A glutamate on a helical face of the target, a RidA family protein from Mycobacteroides, sits among aromatic and basic side chains of the nanobody designed against it. All structures and binding effects described here are predicted by computation, and none is an experimental finding.

Target sequence: MRPITNDQAPEPFGAYSPAVRIGNLVQVSGQIGFDRATAGFAAGDAYRQTVQALNNVRTLLQEADLDLADLLMLRVYAAAAEDFPAINEAFQDVLVEPYPARTTLFGGLPAGVLVEIDGLAVAADV

Starting nanobody (VHH): EVQLVESGGGVVQPGGSLRLSCVASRIDFSKSYMAWYRQTPGNQRDWLATITSRGFILYADSVKGRFTVSRDNAKNTVYLQMNSLRPEDTALYYCRDKSDDYWGQGTLVTVSS

Modelled complex:
Amino acid sequence: MRPITNDQAPEPFGAYSPAVRIGNLVQVSGQIGFDRATAGFAAGDAYRQTVQALNNVRTLLQEADLDLADLLMLRVYAAAAEDFPAINEAFQDVLVEPYPARTTLFGGLPAGVLVEIDGLAVAADV
Amino acid sequence: EVQLVESGGGVVQPGGSLRLSCVASRIDFSKSYMAWYRQTPGNQRDWLATITSRGFILYADSVKGRFTVSRDNAKNTVYLQMNSLRPEDTALYYCRDKSDDYWGQGTLVTVSS
Repeated sequence: MRPITNDQAPEPFGAYSPAVRIGNLVQVSGQIGFDRATAGFAAGDAYRQTVQALNNVRTLLQEADLDLADLLMLRVYAAAAEDFPAINEAFQDVLVEPYPARTTLFGGLPAGVLVEIDGLAVAADV
Repeated sequence: EVQLVESGGGVVQPGGSLRLSCVASRIDFSKSYMAWYRQTPGNQRDWLATITSRGFILYADSVKGRFTVSRDNAKNTVYLQMNSLRPEDTALYYCRDKSDDYWGQGTLVTVSS
């Protein structure tokens, strides 16, 4: 199992890797709408946080020579149902067809965090 | 300063219909997602529906099938069509700009015989 890091991704808080690879599988840990380049949490709504969270996933996948098109599964954690349409709109704007499988759960996020996303990607050749 | 102004509230009999409007000013409405809420005295505001700039929509279970949200980006307006109204729909109705977290002042709907 090989850990994956990137200077542009948020630093991990706690005992976990931002992403890990074993064989042709890459799991990206939960990403929130934090933009390390601005040294701050992206202000705003669920759409903007989702775009940034997906870009953080992309950055970590690209360290493993993968991209969002290689995603098999996304797990989405949303603070409230009222933001789900905006989260879906951000997915449509950032992802390309065919879309990965997805599960969405509601609740359980810290104040100010409207969305968290983890992802499993699969490399075609290892 | 951002303003959200609701209108269209009033008194209606049970089974009746009302259409609420919310006109927005000084926001980039074409990129905003909008939501409707309602509140009875002494209670929290209840979320009813959300609509994005491109028309993705979700309804709360309590109003699904009876209420319809829509928007007209050219008029900076979001609408709530309320059909088959019941006495429990009596409340102060608010629109909200969820993109920048602004609230309107509310419009009162009373469903009474």

Residues are numbered sequentially along each chain, without an antibody numbering scheme. The glutamate is target Glu82. It forms salt bridges with binder Arg96 and Lys98 in CDR3, hydrogen bonds to framework Tyr37 and lies against framework Trp47. CDR2 covers target Pro85 and Glu89, while binder Tyr33 in CDR1 reaches toward target Asp45. Each variant is made from, and compared with, the parent, meaning the best design so far.

S99T, in CDR3, leaves predicted affinity about the same. The backbone of Ser99 hydrogen bonds to target Arg48, whereas threonine only grazes Arg48 and nearby Asp45. That bond seems to contribute little, and the starting design remains the parent.

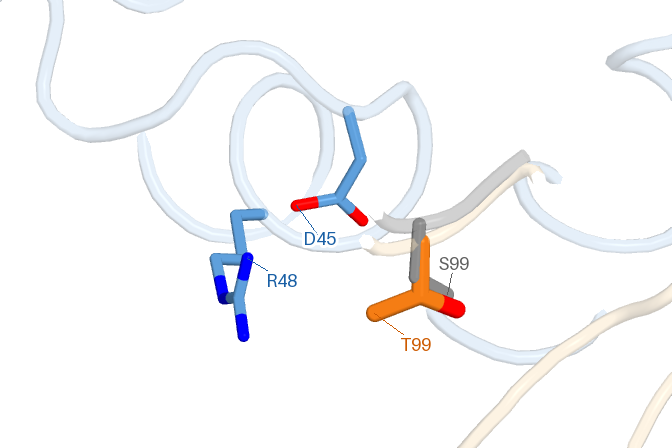
S99T beside target Asp45 and Arg48, with the old side chain in gray, the new one in orange and target residues in blue. Only one of the repeated predictions is pictured each time, with dashes for its possible hydrogen bonds; the text follows the consensus of the predictions, so the two can differ.

S53K+L58F, both in CDR2, is predicted to be tolerated, with no gain. Ser53 hardly reaches target Glu89, while lysine lies against it and forms a salt bridge with target Asp93. Phe58 covers the same target residues as the leucine: Ala81, Phe84 and Pro85. An exposed salt bridge may earn little in competition with water, or the mutations may offset each other. Neither is kept.

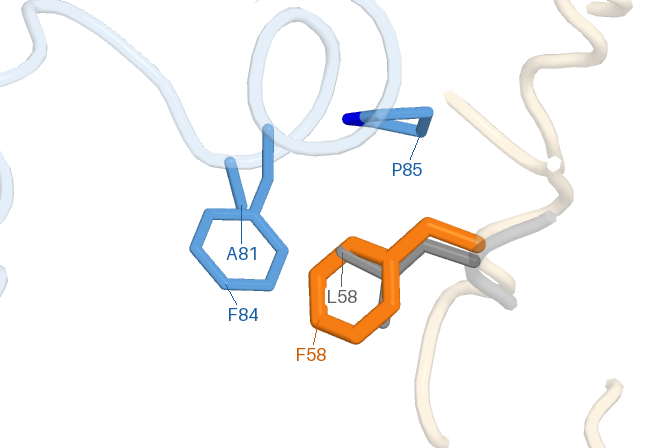
L58F with target Ala81, Phe84 and Pro85.

With T52R, predicted affinity decreases sharply. Thr52 in CDR2 rests on target Pro85 and Glu89 and hydrogen bonds to the glutamate, but the arginine variant cannot be placed reliably on the target. Although a positive charge might seem to suit Glu89, there is probably no room for so long a side chain.

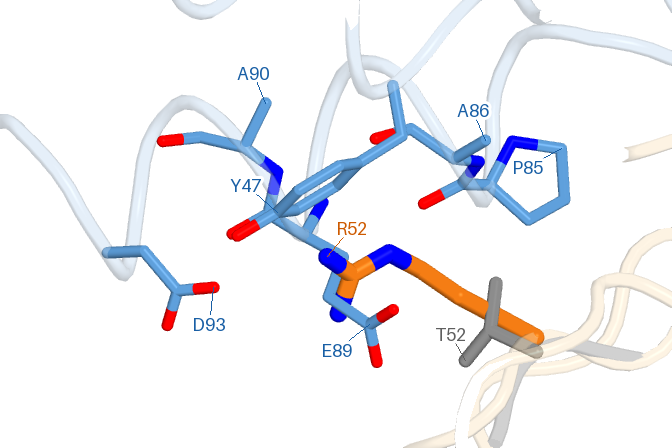
T52R overlaid on the parent's pose, near target Pro85, Ala86, Glu89 and Asp93.

T50Q+F56L comes out far behind in the prediction. In the parent's CDR2, Thr50 hydrogen bonds to the backbone of target Glu82 and touches Pro85, and Phe56 spreads over target Pro85, Glu89 and Gln92. The variant has no dependable binding geometry. Glutamine may be too long for the backbone bond and leucine may cover the helix less well, but their effects cannot be separated.

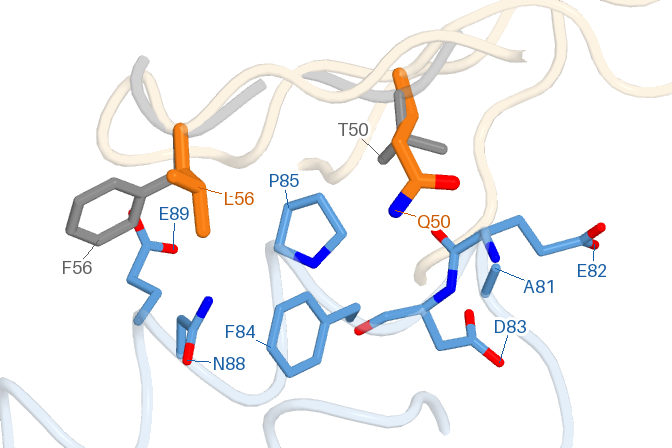
T50Q+F56L superimposed on the parent's pose, with target Glu82, Pro85 and Glu89 among the residues drawn.

L58P is predicted to be severely damaging. Leu58 covers the hydrophobic patch of target Ala81, Phe84 and Pro85, and with proline no convincing complex emerges. Proline has less reach and lacks a backbone NH, so it could both uncover the patch and distort the end of CDR2.

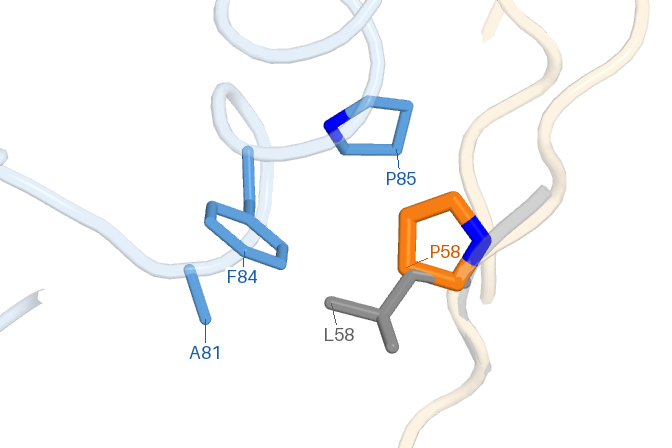
L58P laid onto the parent's pose beside target Ala81, Phe84 and Pro85.

With Y33T, in CDR1, predicted affinity increases. Tyr33 lies against target Asp45 and Ala86 and hydrogen bonds to Asp83 and the backbone of Ala46, whereas threonine just brushes Ala86. Elsewhere, binder Thr52 gains contact with target Ala86, and binder Arg54 loses its hydrogen bond to the backbone of target Glu89. These mostly lost contacts do not explain the gain, though a smaller residue may let CDR2 settle more comfortably. This variant becomes the parent.

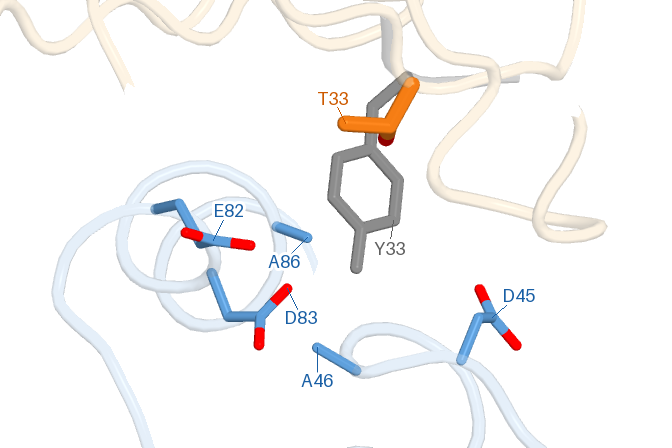
Y33T with target Asp45, Ala46, Glu82, Asp83 and Ala86.

T52S comes out ahead in the prediction. In the current parent, Thr52 touches target Pro85, Ala86 and Glu89. Serine gives up Ala86, keeps the other contacts and hydrogen bonds to Glu89, as the backbone of binder Ser53 now does too. Removing the methyl group plausibly lets the loop fit better around the glutamate. The parent now carries Y33T+T52S.

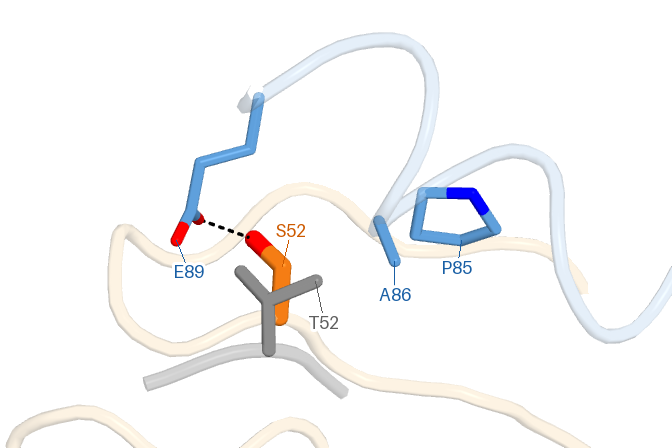
T52S facing target Pro85, Ala86 and Glu89.

S52I is expected to reduce affinity greatly. The serine's fit against target Pro85 and Glu89 gives way to a complex too uncertain to interpret. Isoleucine has no hydroxyl to offer the glutamate, and its branched bulk probably crowds the helix.

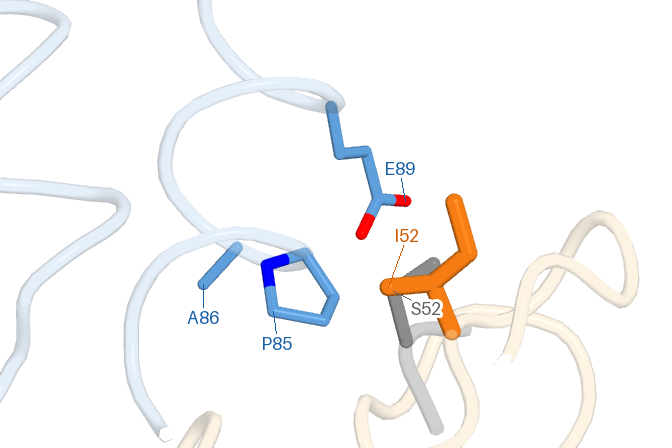
S52I with target Pro85, Ala86 and Glu89.

S52R falls far behind the parent in the prediction. As when it replaced threonine, arginine yields no trustworthy arrangement on the target. This supports the idea that the space beside target Pro85 and Glu89 selects for small size ahead of complementary charge.

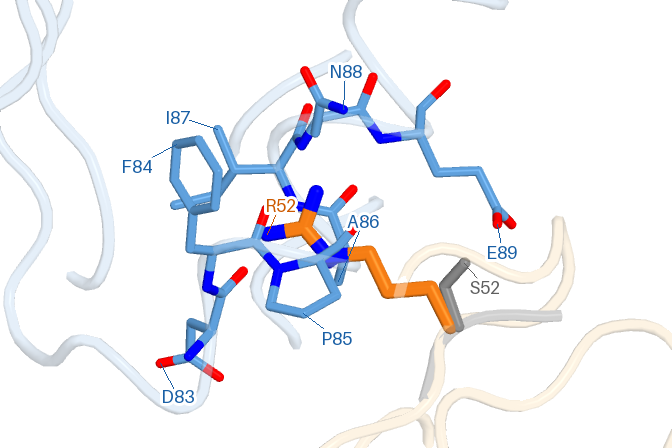
S52R overlaid on the parent's pose along target residues Asp83 to Glu89.

T33K is expected to hurt badly. Thr33 sits against target Ala86, and the lysine variant finds no well-defined position. Acidic target residues are nearby, but the immediate neighbour is a small nonpolar one, which may be a poor partner for a long, charged chain.

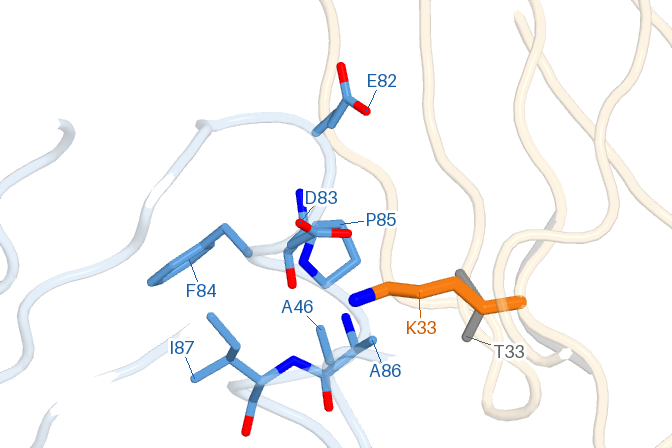
T33K placed on the parent's pose near target Ala46, Glu82, Asp83 and Ala86.

S99N makes no appreciable difference to predicted affinity. The backbone hydrogen bond from Ser99 to target Arg48 is replaced by glancing contact with Asp45 and Arg48. Threonine behaves the same way, suggesting a permissive position at the rim of the interface. The parent keeps serine.

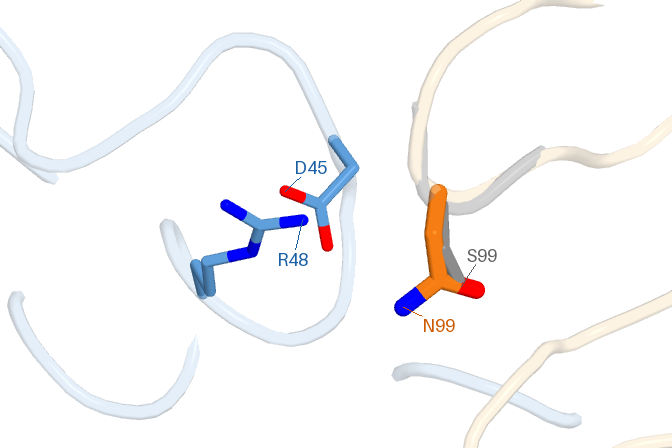
S99N beside target Asp45 and Arg48.

For F56L+K98G, predicted affinity decreases steeply. The parent's Phe56 lies across target Pro85, Asn88, Glu89 and Gln92, and its Lys98 forms salt bridges with target Glu82 and Asp83. No reliable complex is obtained for the variant. Losing either the aromatic surface or the charge could be responsible, and this pair cannot show which.

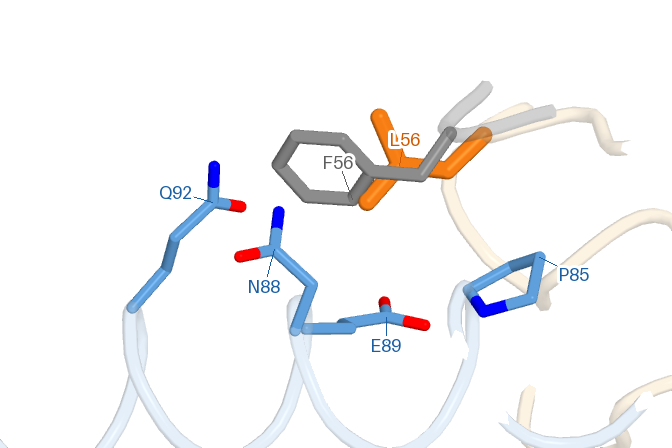
F56L with target Pro85, Asn88, Glu89 and Gln92.

K98N on its own is predicted to be highly damaging. Lysine runs alongside target Glu82 and pairs with both it and Asp83, whereas asparagine only skims target Asp45 and Glu82. This mutation isolates position 98, and it suggests that the adjacent carboxylates need a long, positive side chain that a short neutral amide cannot replace.

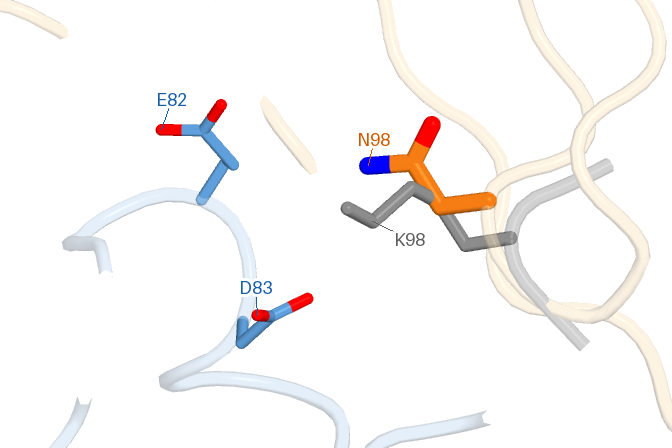
K98N facing target Glu82 and Asp83.

T33F is expected to reduce affinity. Threonine touches only target Ala86, while phenylalanine also reaches target Tyr47 and Glu89, and binder Arg54 picks up contact with target Gln92. The wider contact does not account for the loss. However, tyrosine also trails threonine here, so an aromatic ring may cost more in overall fit than it returns in packing.

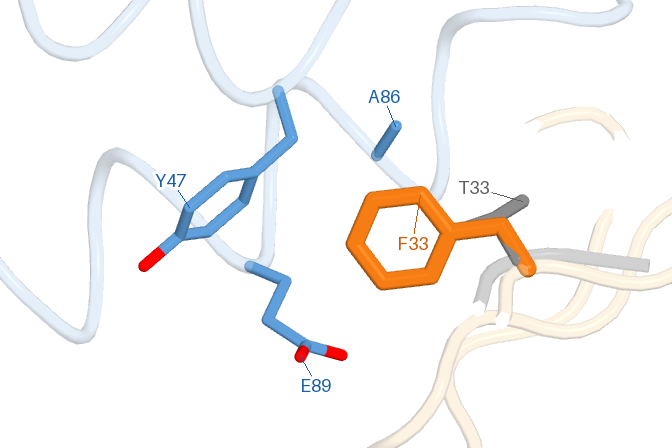
T33F among target Tyr47, Ala86 and Glu89.

S52H brings a large decrease in predicted affinity. Serine nestles against target Pro85 and hydrogen bonds to Glu89, but the histidine variant's placement is unresolved. Histidine can also donate a hydrogen bond, so the size of its ring is the likelier problem.

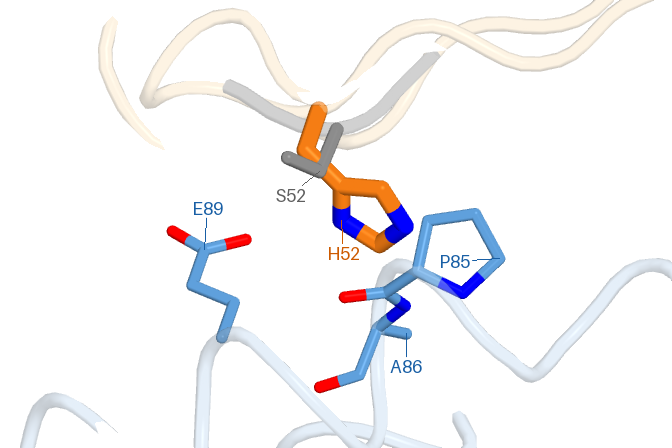
S52H next to target Pro85, Ala86 and Glu89.

T33R comes out a long way behind in the prediction. The modest contact between Thr33 and target Ala86 has no credible counterpart, because the whole complex becomes uncertain. Together with lysine, this suggests that long basic residues suit position 33 even less than aromatic ones.

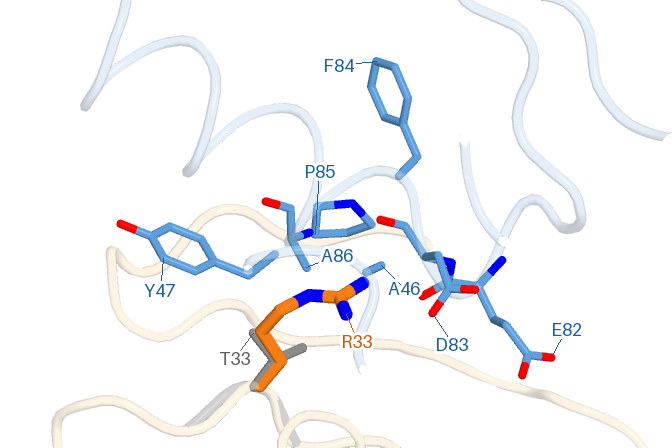
T33R superimposed on the parent's pose near target Ala46, Tyr47, Asp83 and Ala86.

R54N+L58F, in CDR2, is predicted to be advantageous. Arg54 has a salt bridge with target Asp93 and a backbone hydrogen bond to Glu89. Asparagine loses both, but stays against Glu89 and hydrogen bonds to target Gln92. Phe58 keeps the leucine's contacts with target Ala81, Phe84 and Pro85 and extends to Phe106 on a target strand. Binder Ser52 also loses its hydrogen bond to Glu89.

Fuller coverage of the aromatic patch and a compact polar contact are both plausible reasons for the gain. Neither mutation can take the credit alone, particularly as L58F brings no net benefit when paired with S53K. Both pass into the parent.

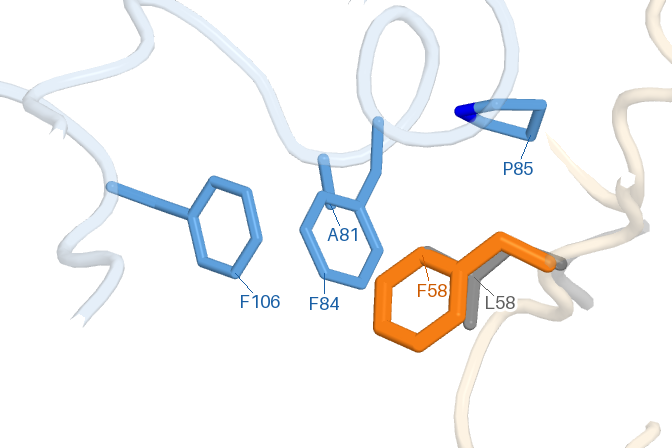
L58F with target Ala81, Phe84, Pro85 and Phe106.

T50I+K98D is expected to hurt severely, and its binding orientation is left undetermined. Isoleucine removes the hydroxyl that links Thr50 to the backbone of target Glu82 and adds bulk beside Pro85. Aspartate puts a negative charge where Lys98 pairs with target Glu82 and Asp83. Given K98N, the charge reversal could be enough to explain the result, so the effect of T50I remains unknown.

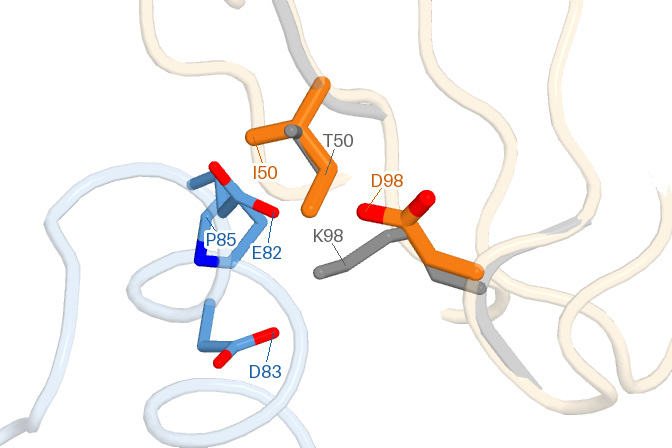
T50I+K98D laid onto the parent's pose with target Glu82, Asp83 and Pro85.

I57T comes out level with the parent in the prediction. Both side chains at this CDR2 position make only marginal contact with target Pro85, which is probably why the change in polarity matters so little. The mutation is not kept.

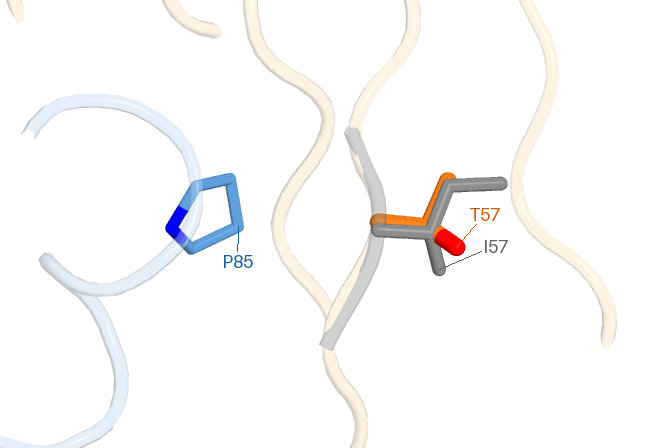
I57T near target Pro85.

The best design overall is Y33T+T52S+R54N+L58F. It comes out far ahead of the starting nanobody in the prediction, and its interface is modelled with moderate confidence.

Final sequence: EVQLVESGGGVVQPGGSLRLSCVASRIDFSKSTMAWYRQTPGNQRDWLATISSNGFIFYADSVKGRFTVSRDNAKNTVYLQMNSLRPEDTALYYCRDKSDDYWGQGTLVTVSS

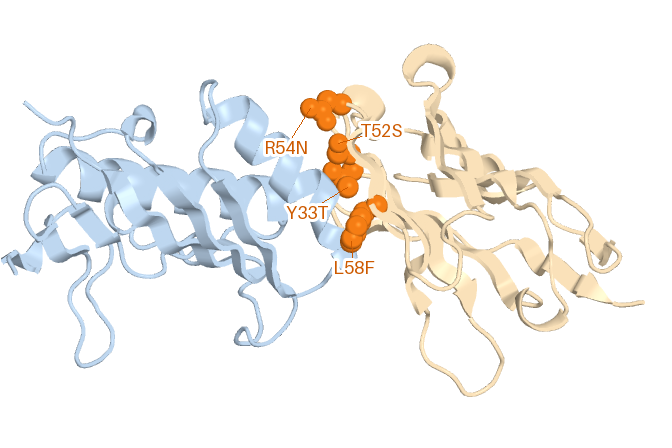
The whole final complex, with the target in pale blue, the binder in pale orange and the side chains of Y33T+T52S+R54N+L58F as orange spheres.

Against this target, the predictions favor a binder that meets the acidic pair Glu82 and Asp83 with positive charge. Binder Lys98 has the clearest support, since every variant that replaces it falls far behind. Binder Arg96, Tyr37, Trp47 and Thr50 complete the setting around Glu82, although none is tested alone.

They also favor aromatic cover around target Pro85, with binder Phe56 along the helix and Phe58 over the patch that includes target Phe84 and Phe106. The evidence for both rings comes from paired mutations. Near target Glu89 and Gln92, the preferred binder residues are compact and polar: serine at 52 above all, accompanied by Ser53 and Asn54. At binder position 33, threonine does better than every larger residue tried, while positions 57 and 99 accept the modest polar substitutions tested.

The binder changes to avoid, according to the predictions, are bulk at 52, aromatic or long basic residues at 33, proline at 58 and loss of the positive charge at 98. Thr50 and Phe56 are safest left in place. Although the site is acidic, none of the variants that add a basic residue improves predicted affinity, so fit against the helix appears to matter more than extra charge.